Engineer: The target is a bacterial nucleotidyltransferase: MNRRDVLSEIRNLKLPAGEYIVVGGAALAARGIRDTDDIDIVVTQSLFAELERAGWALKIRPNGKPGLHRGRVEAYLDVNCGDFERSTPWLLAHAELVDEIPVIDLETLARFKAGYGREKDVQDLRLIAKHLLMKDAAGEGAA

The starting nanobody, numbered sequentially along its chain, is: DVQLQASGGGSVQAGGSLRLSCVASQNLSINYLEGWYRQVPGSQRERVALIIGDFTESAGSVEGRFTISRDNAKNSIYLQMNNLKPEDSAVYYCRASDDEVYWGQGTQVTVSS

Co-folded model of the target and the binder:
Amino acid sequence: MNRRDVLSEIRNLKLPAGEYIVVGGAALAARGIRDTDDIDIVVTQSLFAELERAGWALKIRPNGKPGLHRGRVEAYLDVNCGDFERSTPWLLAHAELVDEIPVIDLETLARFKAGYGREKDVQDLRLIAKHLLMKDAAGEGAA
Amino acid sequence: DVQLQASGGGSVQAGGSLRLSCVASQNLSINYLEGWYRQVPGSQRERVALIIGDFTESAGSVEGRFTISRDNAKNSIYLQMNNLKPEDSAVYYCRASDDEVYWGQGTQVTVSS
Repeated sequence: MNRRDVLSEIRNLKLPAGEYIVVGGAALAARGIRDTDDIDIVVTQSLFAELERAGWALKIRPNGKPGLHRGRVEAYLDVNCGDFERSTPWLLAHAELVDEIPVIDLETLARFKAGYGREKDVQDLRLIAKHLLMKDAAGEGAA
Repeated sequence: DVQLQASGGGSVQAGGSLRLSCVASQNLSINYLEGWYRQVPGSQRERVALIIGDFTESAGSVEGRFTISRDNAKNSIYLQMNNLKPEDSAVYYCRASDDEVYWGQGTQVTVSS
């Protein structure tokens, strides 16, 4: 899924404003940095319950926390799985709009990936760093 | 609240080297994204290097001539600047961020031809 695929799929979900934020590889894809295989979102407790009632499949993550699945979309209450943590209300309040879609900012995403420390996360850190260091970038990337 | 103190600027001839230092008032950890920026009068600050955790990267404009590093025992980040060019002349600022963004006061680098 490229930028267009990710943004289109999220729009088609018609999720309520202020209740979700795009994270992980989908946040990179939304900015055209790399493609992604799935779409990870962090959601409020209220939206999580609503999605479960709407028939999204419940799966327990390896860390014991619940997640919801529908197609390529995965919804979580948080992504606090490594050495860096941020509350879901904080993420929602600091979301950046990418074509009106709320997306985690690249500095915060980089901190999560540094905290996870997996090989895939290090490769993403390199991509994020190149984006943040582009000549016209001012901490959010040039359009 | 983090306070940052930048130092190590000065005048050098083209091709020379300088090492900038930035001392923080508290330990810098994986929770902080740190960097060095530079600014010439009338322009916006340009990010020239960043560090987060053990990961470091430098801007293409400095083509691997600048290296950022951290010494946690000294609460310090550094910018090693090699093969300096006149266009590297600027005020250099260190930056650290967590929930908030913190800036050093800046240190002047002047490279003469």

Analyst: All structures and outcomes here are computed predictions, with no binding measured.

Engineer: What happens with asparagine 31 to tryptophan in the binder's CDR1 and phenylalanine 55 to leucine in CDR2?

Analyst: Predicted binding is about level, so the parent sequence stays. Trp31 leaves the target's Phe84 for Asp83, Ala114 and Gly115, with a backbone hydrogen bond to Arg111. Leu55 keeps the target's Leu125 and Arg126 but trades Ala129 for Val122. The binder's Arg47 loses its salt bridge to Glu107, so gains and losses may cancel.

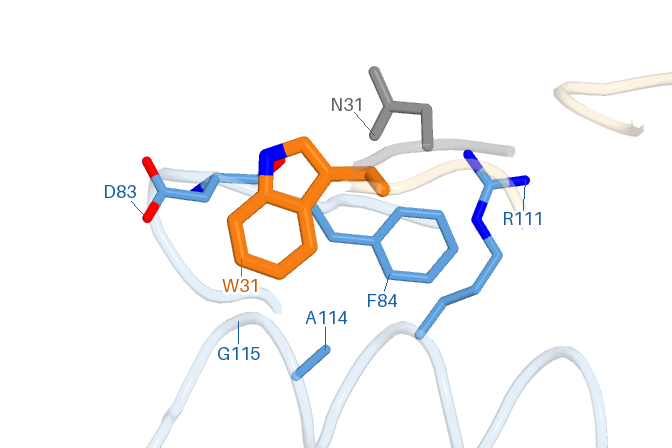
Asparagine 31 to tryptophan near Asp83, Phe84 and Arg111, with the old side chain gray, the new one orange and target residues blue. Throughout, dashed lines are the polar contacts of just the one model drawn; only those that persist from model to model count as bonds in the text.

Engineer: How about leucine 50 to valine and alanine 59 to phenylalanine, both in CDR2?

Analyst: This mutant falls far behind in the prediction, with no reliable placement on the target. Leu50 rested against the target's helical Ala129, Leu132 and Leu133, and Ala59 against Leu133. Valine may fall short of that hydrophobic patch, or phenylalanine may crowd it.

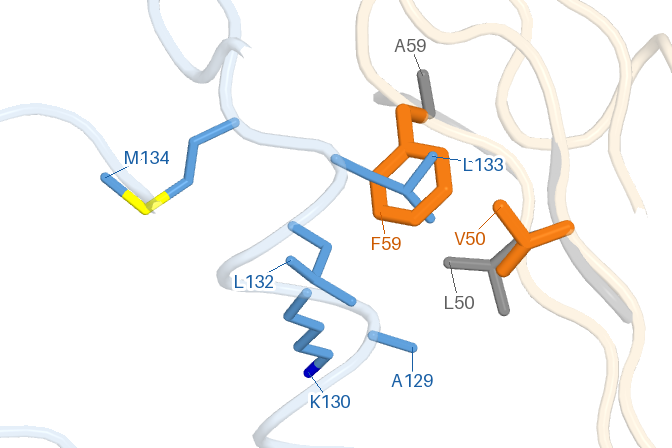
Leucine 50 to valine and alanine 59 to phenylalanine, overlaid on the parent's pose near Ala129, Leu132 and Leu133.

Engineer: And leucine 33 to lysine in CDR1, glutamate 57 to glutamine in CDR2 and aspartate 98 to lysine in CDR3?

Analyst: The modelled interaction gets much weaker, and the pose is uncertain. In the parent sequence, Leu33 touches the target's Glu107, Glu57 touches Ala129 and Leu133, and Asp98 has a backbone hydrogen bond to Arg111. Lysine could be repelled by that arginine, but no swap is isolated.

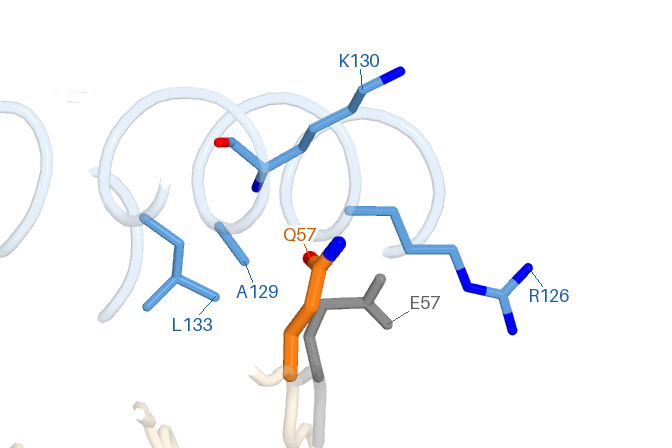
Glutamate 57 to glutamine, with the target's Arg126, Ala129, Lys130 and Leu133.

Engineer: What of isoleucine 30 to valine and leucine 33 to isoleucine in CDR1, with leucine 50 to arginine?

Analyst: It is predicted to bind far worse, with no dependable pose. Ile30 had no lasting contact, and Ile33 is a mild change beside the target's Glu107. Arg50 is the likeliest culprit, since it brings a charge to the hydrophobic patch around the target's Leu132.

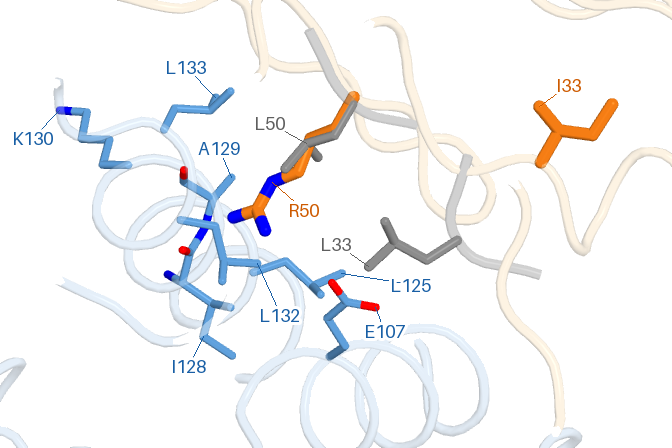
Leucine 50 to arginine and leucine 33 to isoleucine, overlaid on the parent's pose near Glu107, Leu132 and Leu133.

Engineer: Take leucine 33 to arginine, with serine 97 to tyrosine and aspartate 98 to tryptophan in CDR3.

Analyst: That comes out far behind in the prediction, and no clear pose emerges. Ser97 and Asp98 both made backbone hydrogen bonds to the target's Arg111, which two bulky rings together might disturb. Arg33 could in principle pair with the target's Glu107, but it does not rescue this combination.

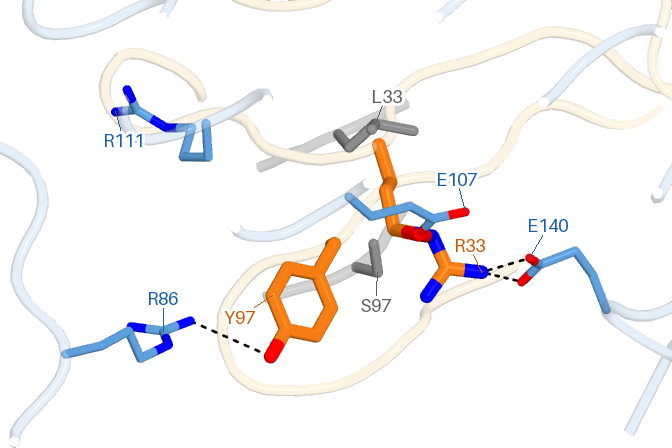
Leucine 33 to arginine and serine 97 to tyrosine, with the target's Arg86, Glu107 and Arg111.

Engineer: What does leucine 50 to tryptophan do alone?

Analyst: The modelled interaction becomes much weaker, leaving the binder without a trustworthy position. Tryptophan is hydrophobic too, so the spot against the target's Ala129, Leu132 and Leu133 probably demands leucine's size and shape as well.

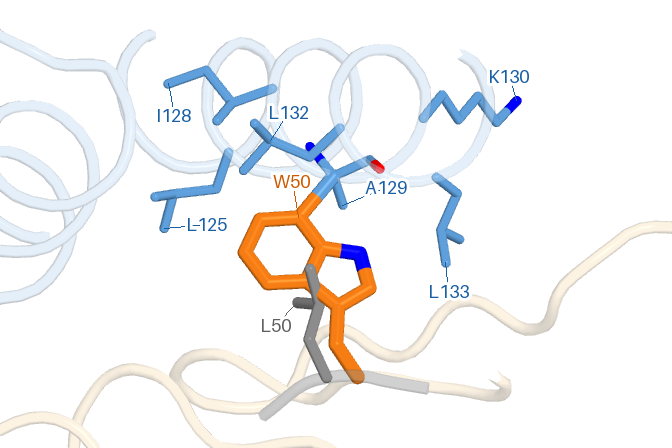
Leucine 50 to tryptophan, with the target's Ala129, Leu132 and Leu133.

Engineer: How about aspartate 54 to arginine and phenylalanine 55 to valine in CDR2, with glutamate 100 to arginine in CDR3?

Analyst: This mutant is predicted to bind better and becomes the parent sequence. Positions 54 and 100 have no persistent contact before or after. Val55 keeps the target's Leu125 and Arg126 while giving up Ala129. The binder's Glu57 leaves Leu133 and forms a salt bridge with Arg126, and its Arg47 hydrogen-bonds to the backbone of Leu132. The smaller valine may make room for Glu57, though the credit belongs to the set.

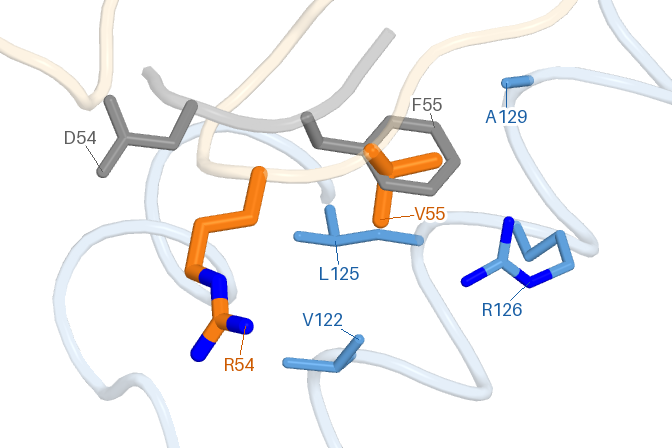
Phenylalanine 55 to valine and aspartate 54 to arginine, with the target's Val122, Leu125 and Arg126.

Engineer: And serine 97 to phenylalanine?

Analyst: The modelled interaction gets stronger, and the swap is carried forward. Ser97 was by now only grazing the target's Glu107 and Arg111, whereas Phe97 lies against Glu107 and Thr108, probably covering helix surface that serine left open. Next door, the binder's Asp98 exchanges its backbone bond to Arg111 for a salt bridge and reaches the target's Phe84.

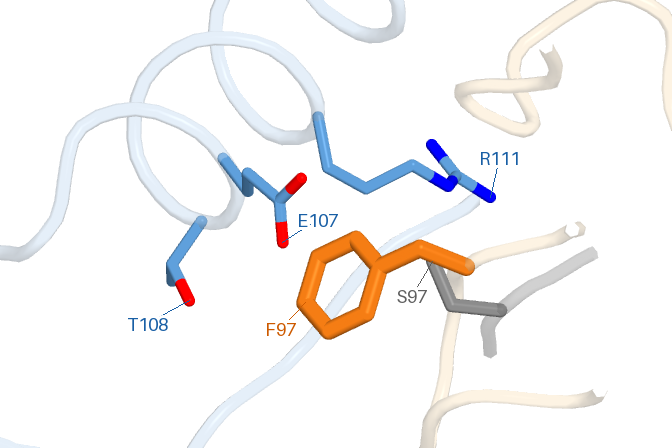
Serine 97 to phenylalanine, with the target's Glu107, Thr108 and Arg111.

Engineer: What about leucine 50 to serine with isoleucine 52 to tyrosine, also in CDR2?

Analyst: Predicted binding is far worse, and the pose cannot be trusted. Ile52 sat against the target's Ala110, Ala114 and Leu125, where tyrosine may be too large. Small, polar Ser50 would also cover less of the target's Leu132 and Leu133. Either could be responsible.

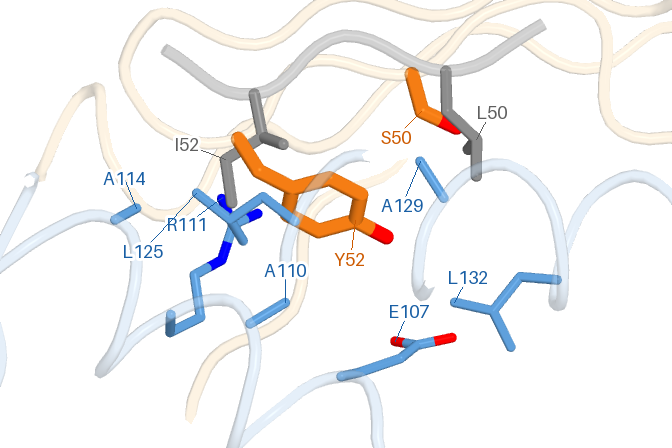
Isoleucine 52 to tyrosine and leucine 50 to serine, with the target's Ala110, Ala114, Leu125 and Leu132.

Engineer: Consider leucine 50 to alanine, with arginine 95 to lysine and phenylalanine 97 to methionine in CDR3.

Analyst: The mutant lands far behind in the prediction, without a settled pose. Alanine removes most of Leu50's hydrophobic bulk. Lysine keeps the charge but may not reproduce Arg95's salt bridge to the target's Glu107, and methionine lacks the ring that covered Glu107 and Thr108. Their effects cannot be separated.

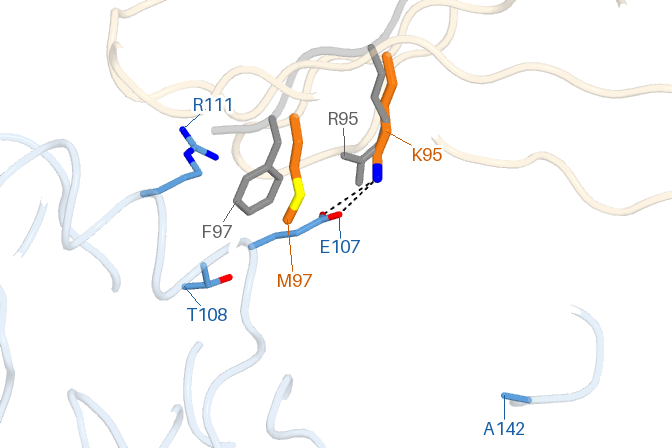
Phenylalanine 97 to methionine and arginine 95 to lysine, with the target's Glu107, Thr108 and Arg111.

Engineer: How does aspartate 98 to glutamine fare?

Analyst: It is predicted to bind worse. Asp98 touched the target's Phe84, made a backbone hydrogen bond to Arg86 and paired with Arg111. Neutral Gln98 holds none of these, and the binder's Asn31 and Ile52 both lose Ala114. A short acidic side chain seems to suit this arginine-rich spot.

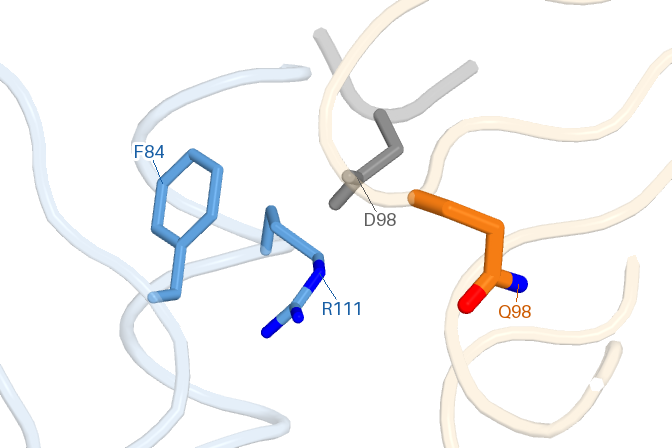
Aspartate 98 to glutamine, with the target's Phe84 and Arg111.

Engineer: And arginine 54 to glutamine, phenylalanine 97 to leucine and, also in CDR3, aspartate 99 to serine?

Analyst: The modelled interaction gets weaker. Arg54 had come to rest on the target's Val122, a contact Gln54 lacks. Leu97 keeps Glu107 but trades Thr108 for Arg111, and the binder's Asp98 loses Phe84. Position 99 only brushes the target's Arg86 either way, which points toward the other swaps.

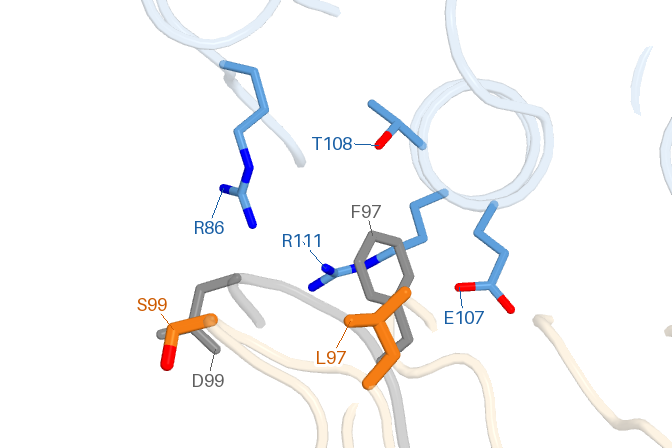
Phenylalanine 97 to leucine and aspartate 99 to serine, with the target's Arg86, Glu107, Thr108 and Arg111.

Engineer: What happens with isoleucine 52 to lysine?

Analyst: It comes out far behind in the prediction. Lys52 keeps the target's Leu125 but loses Ala110 and Ala114, a nonpolar surface that probably accepts a charge poorly. The interface shifts more widely too: the binder's Leu33 loses the target's Glu107, while the binder's Glu34 ends up near that like charge.

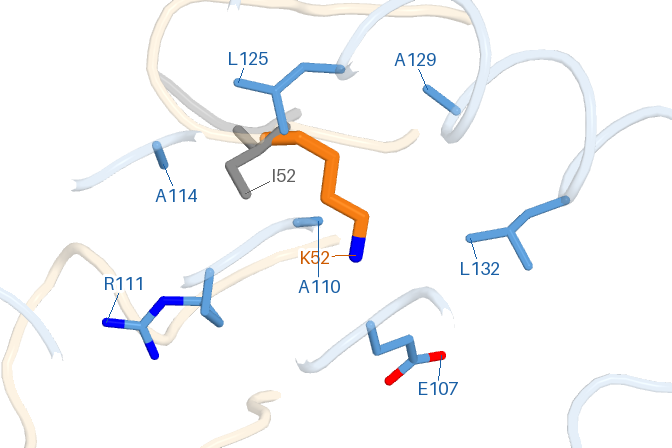
Isoleucine 52 to lysine, with the target's Ala110, Ala114 and Leu125.

Engineer: How about phenylalanine 97 to leucine with aspartate 98 to alanine?

Analyst: Predicted binding is worse. Leu97 touches the target's Glu107 but misses Thr108. Ala98 loses Phe84 and the Arg111 salt bridge, and merely skims Arg86. That agrees with the glutamine result, although both swaps may contribute here. New contacts between the binder's Arg47 and the target's Asp136 do not make up the difference.

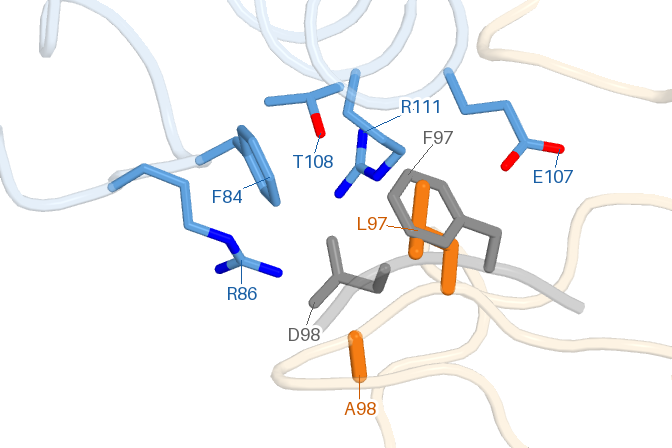
Phenylalanine 97 to leucine and aspartate 98 to alanine, with the target's Phe84, Glu107, Thr108 and Arg111.

Engineer: What of glutamate 34 to arginine in CDR1 with aspartate 99 to glycine?

Analyst: This pair comes out ahead in the prediction and joins the parent sequence. The contacts do not really explain why. Neither residue at 34 stays in touch with the target, and Gly99 only skims the target's Phe84, Arg86 and Trp90, where Asp99 skimmed Arg86. Less negative charge near the target's Glu107 or a more pliable CDR3 might help, but both are guesses.

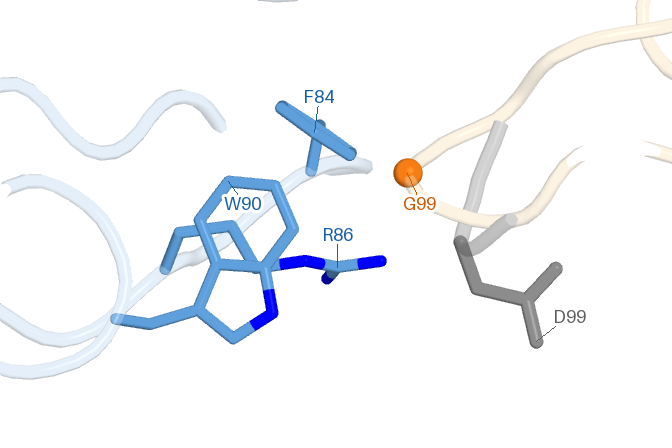
Aspartate 99 to glycine, with the target's Phe84, Arg86 and Trp90.

Engineer: And arginine 54 to tryptophan with phenylalanine 97 to glutamine?

Analyst: The modelled interaction weakens. In the parent sequence Arg54 now forms a salt bridge with the target's Glu119 besides touching Val122, and Trp54 keeps neither. Gln97 hydrogen-bonds to the target's Glu107 but gives up the ring's contact with Thr108. The binder's Asp98 also loses its Arg111 salt bridge, so the new hydrogen bond appears a poor exchange.

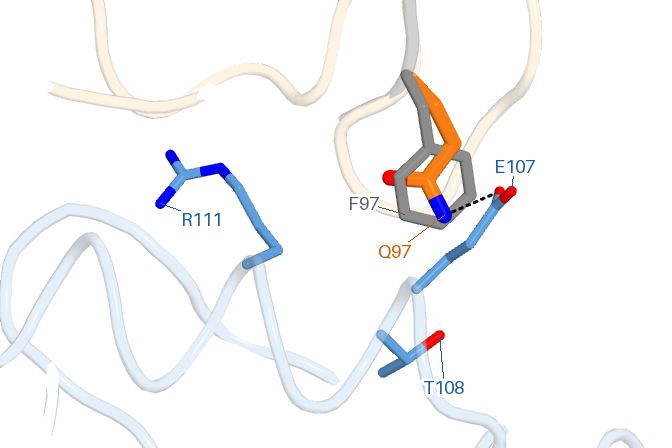
Phenylalanine 97 to glutamine, with the target's Glu107, Thr108 and Arg111.

Engineer: What about alanine 59 to methionine with arginine 95 to asparagine?

Analyst: That mutant is predicted to bind far worse. Short, neutral Asn95 loses the salt bridge to the target's Glu107, and Met59, despite its size, hardly meets the Leu133 that alanine sat against. The binder's Asn31 and Ile52 also slip off Ala114. The lost bridge is a plausible cause, though it is not isolated.

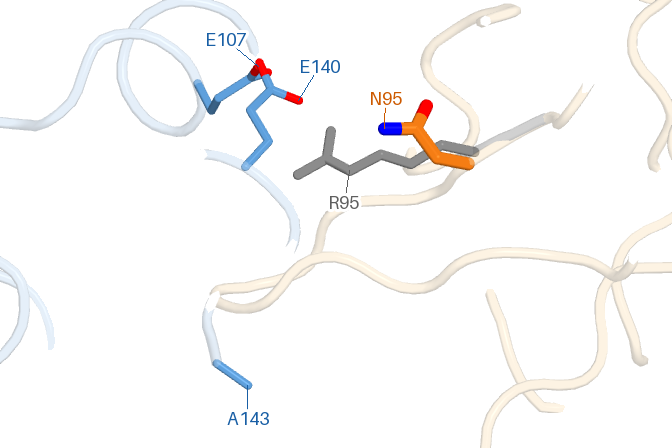
Arginine 95 to asparagine, with the target's Glu107, Glu140 and Ala143.

Engineer: Which design is best overall?

Analyst: The one combining Arg34, Arg54, Val55, Phe97, Gly99 and Arg100. It comes out far ahead of the start in the prediction, with a confidently modelled interface. Its sequence is: DVQLQASGGGSVQAGGSLRLSCVASQNLSINYLRGWYRQVPGSQRERVALIIGRVTESAGSVEGRFTISRDNAKNSIYLQMNNLKPEDSAVYYCRAFDGRVYWGQGTQVTVSS

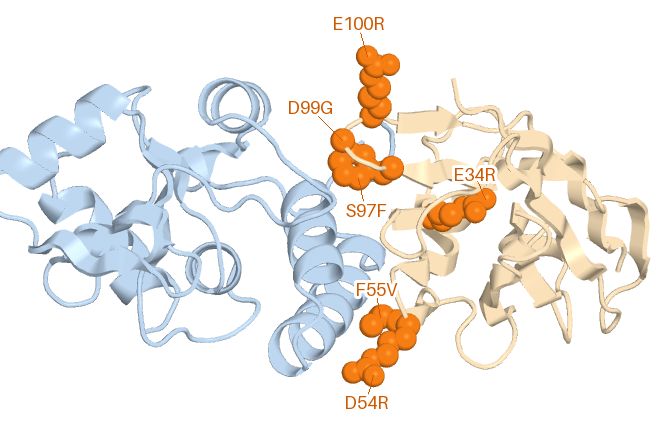
The final complex, with the target pale blue, the binder pale orange and side chains that differ from the start as orange spheres.

Engineer: So what does this target want from a binder?

Analyst: The predictions favor medium-sized aliphatic side chains against its helices: Leu50 on the target's Ala129, Leu132 and Leu133, and Ile52 on Ala110, Ala114 and Leu125. Val55 and Ala59 suit the edges, and Phe97 covers the target's Glu107 and Thr108 beside the binder's Leu33.

Around these they favor matched charges, with the binder's Arg95 paired to the target's Glu107, Asp98 to Arg111, Glu57 to Arg126 and Arg54 to Glu119. Arg34, Gly99 and Arg100 came in with predicted gains, but their individual roles are unclear.

The clearest things to avoid, each shown by a single swap, are tryptophan at 50, lysine at 52 and neutral glutamine at 98. Every mutant that replaced Leu33, Leu50, Arg95 or Phe97 also came out behind in the prediction, though mostly alongside other swaps.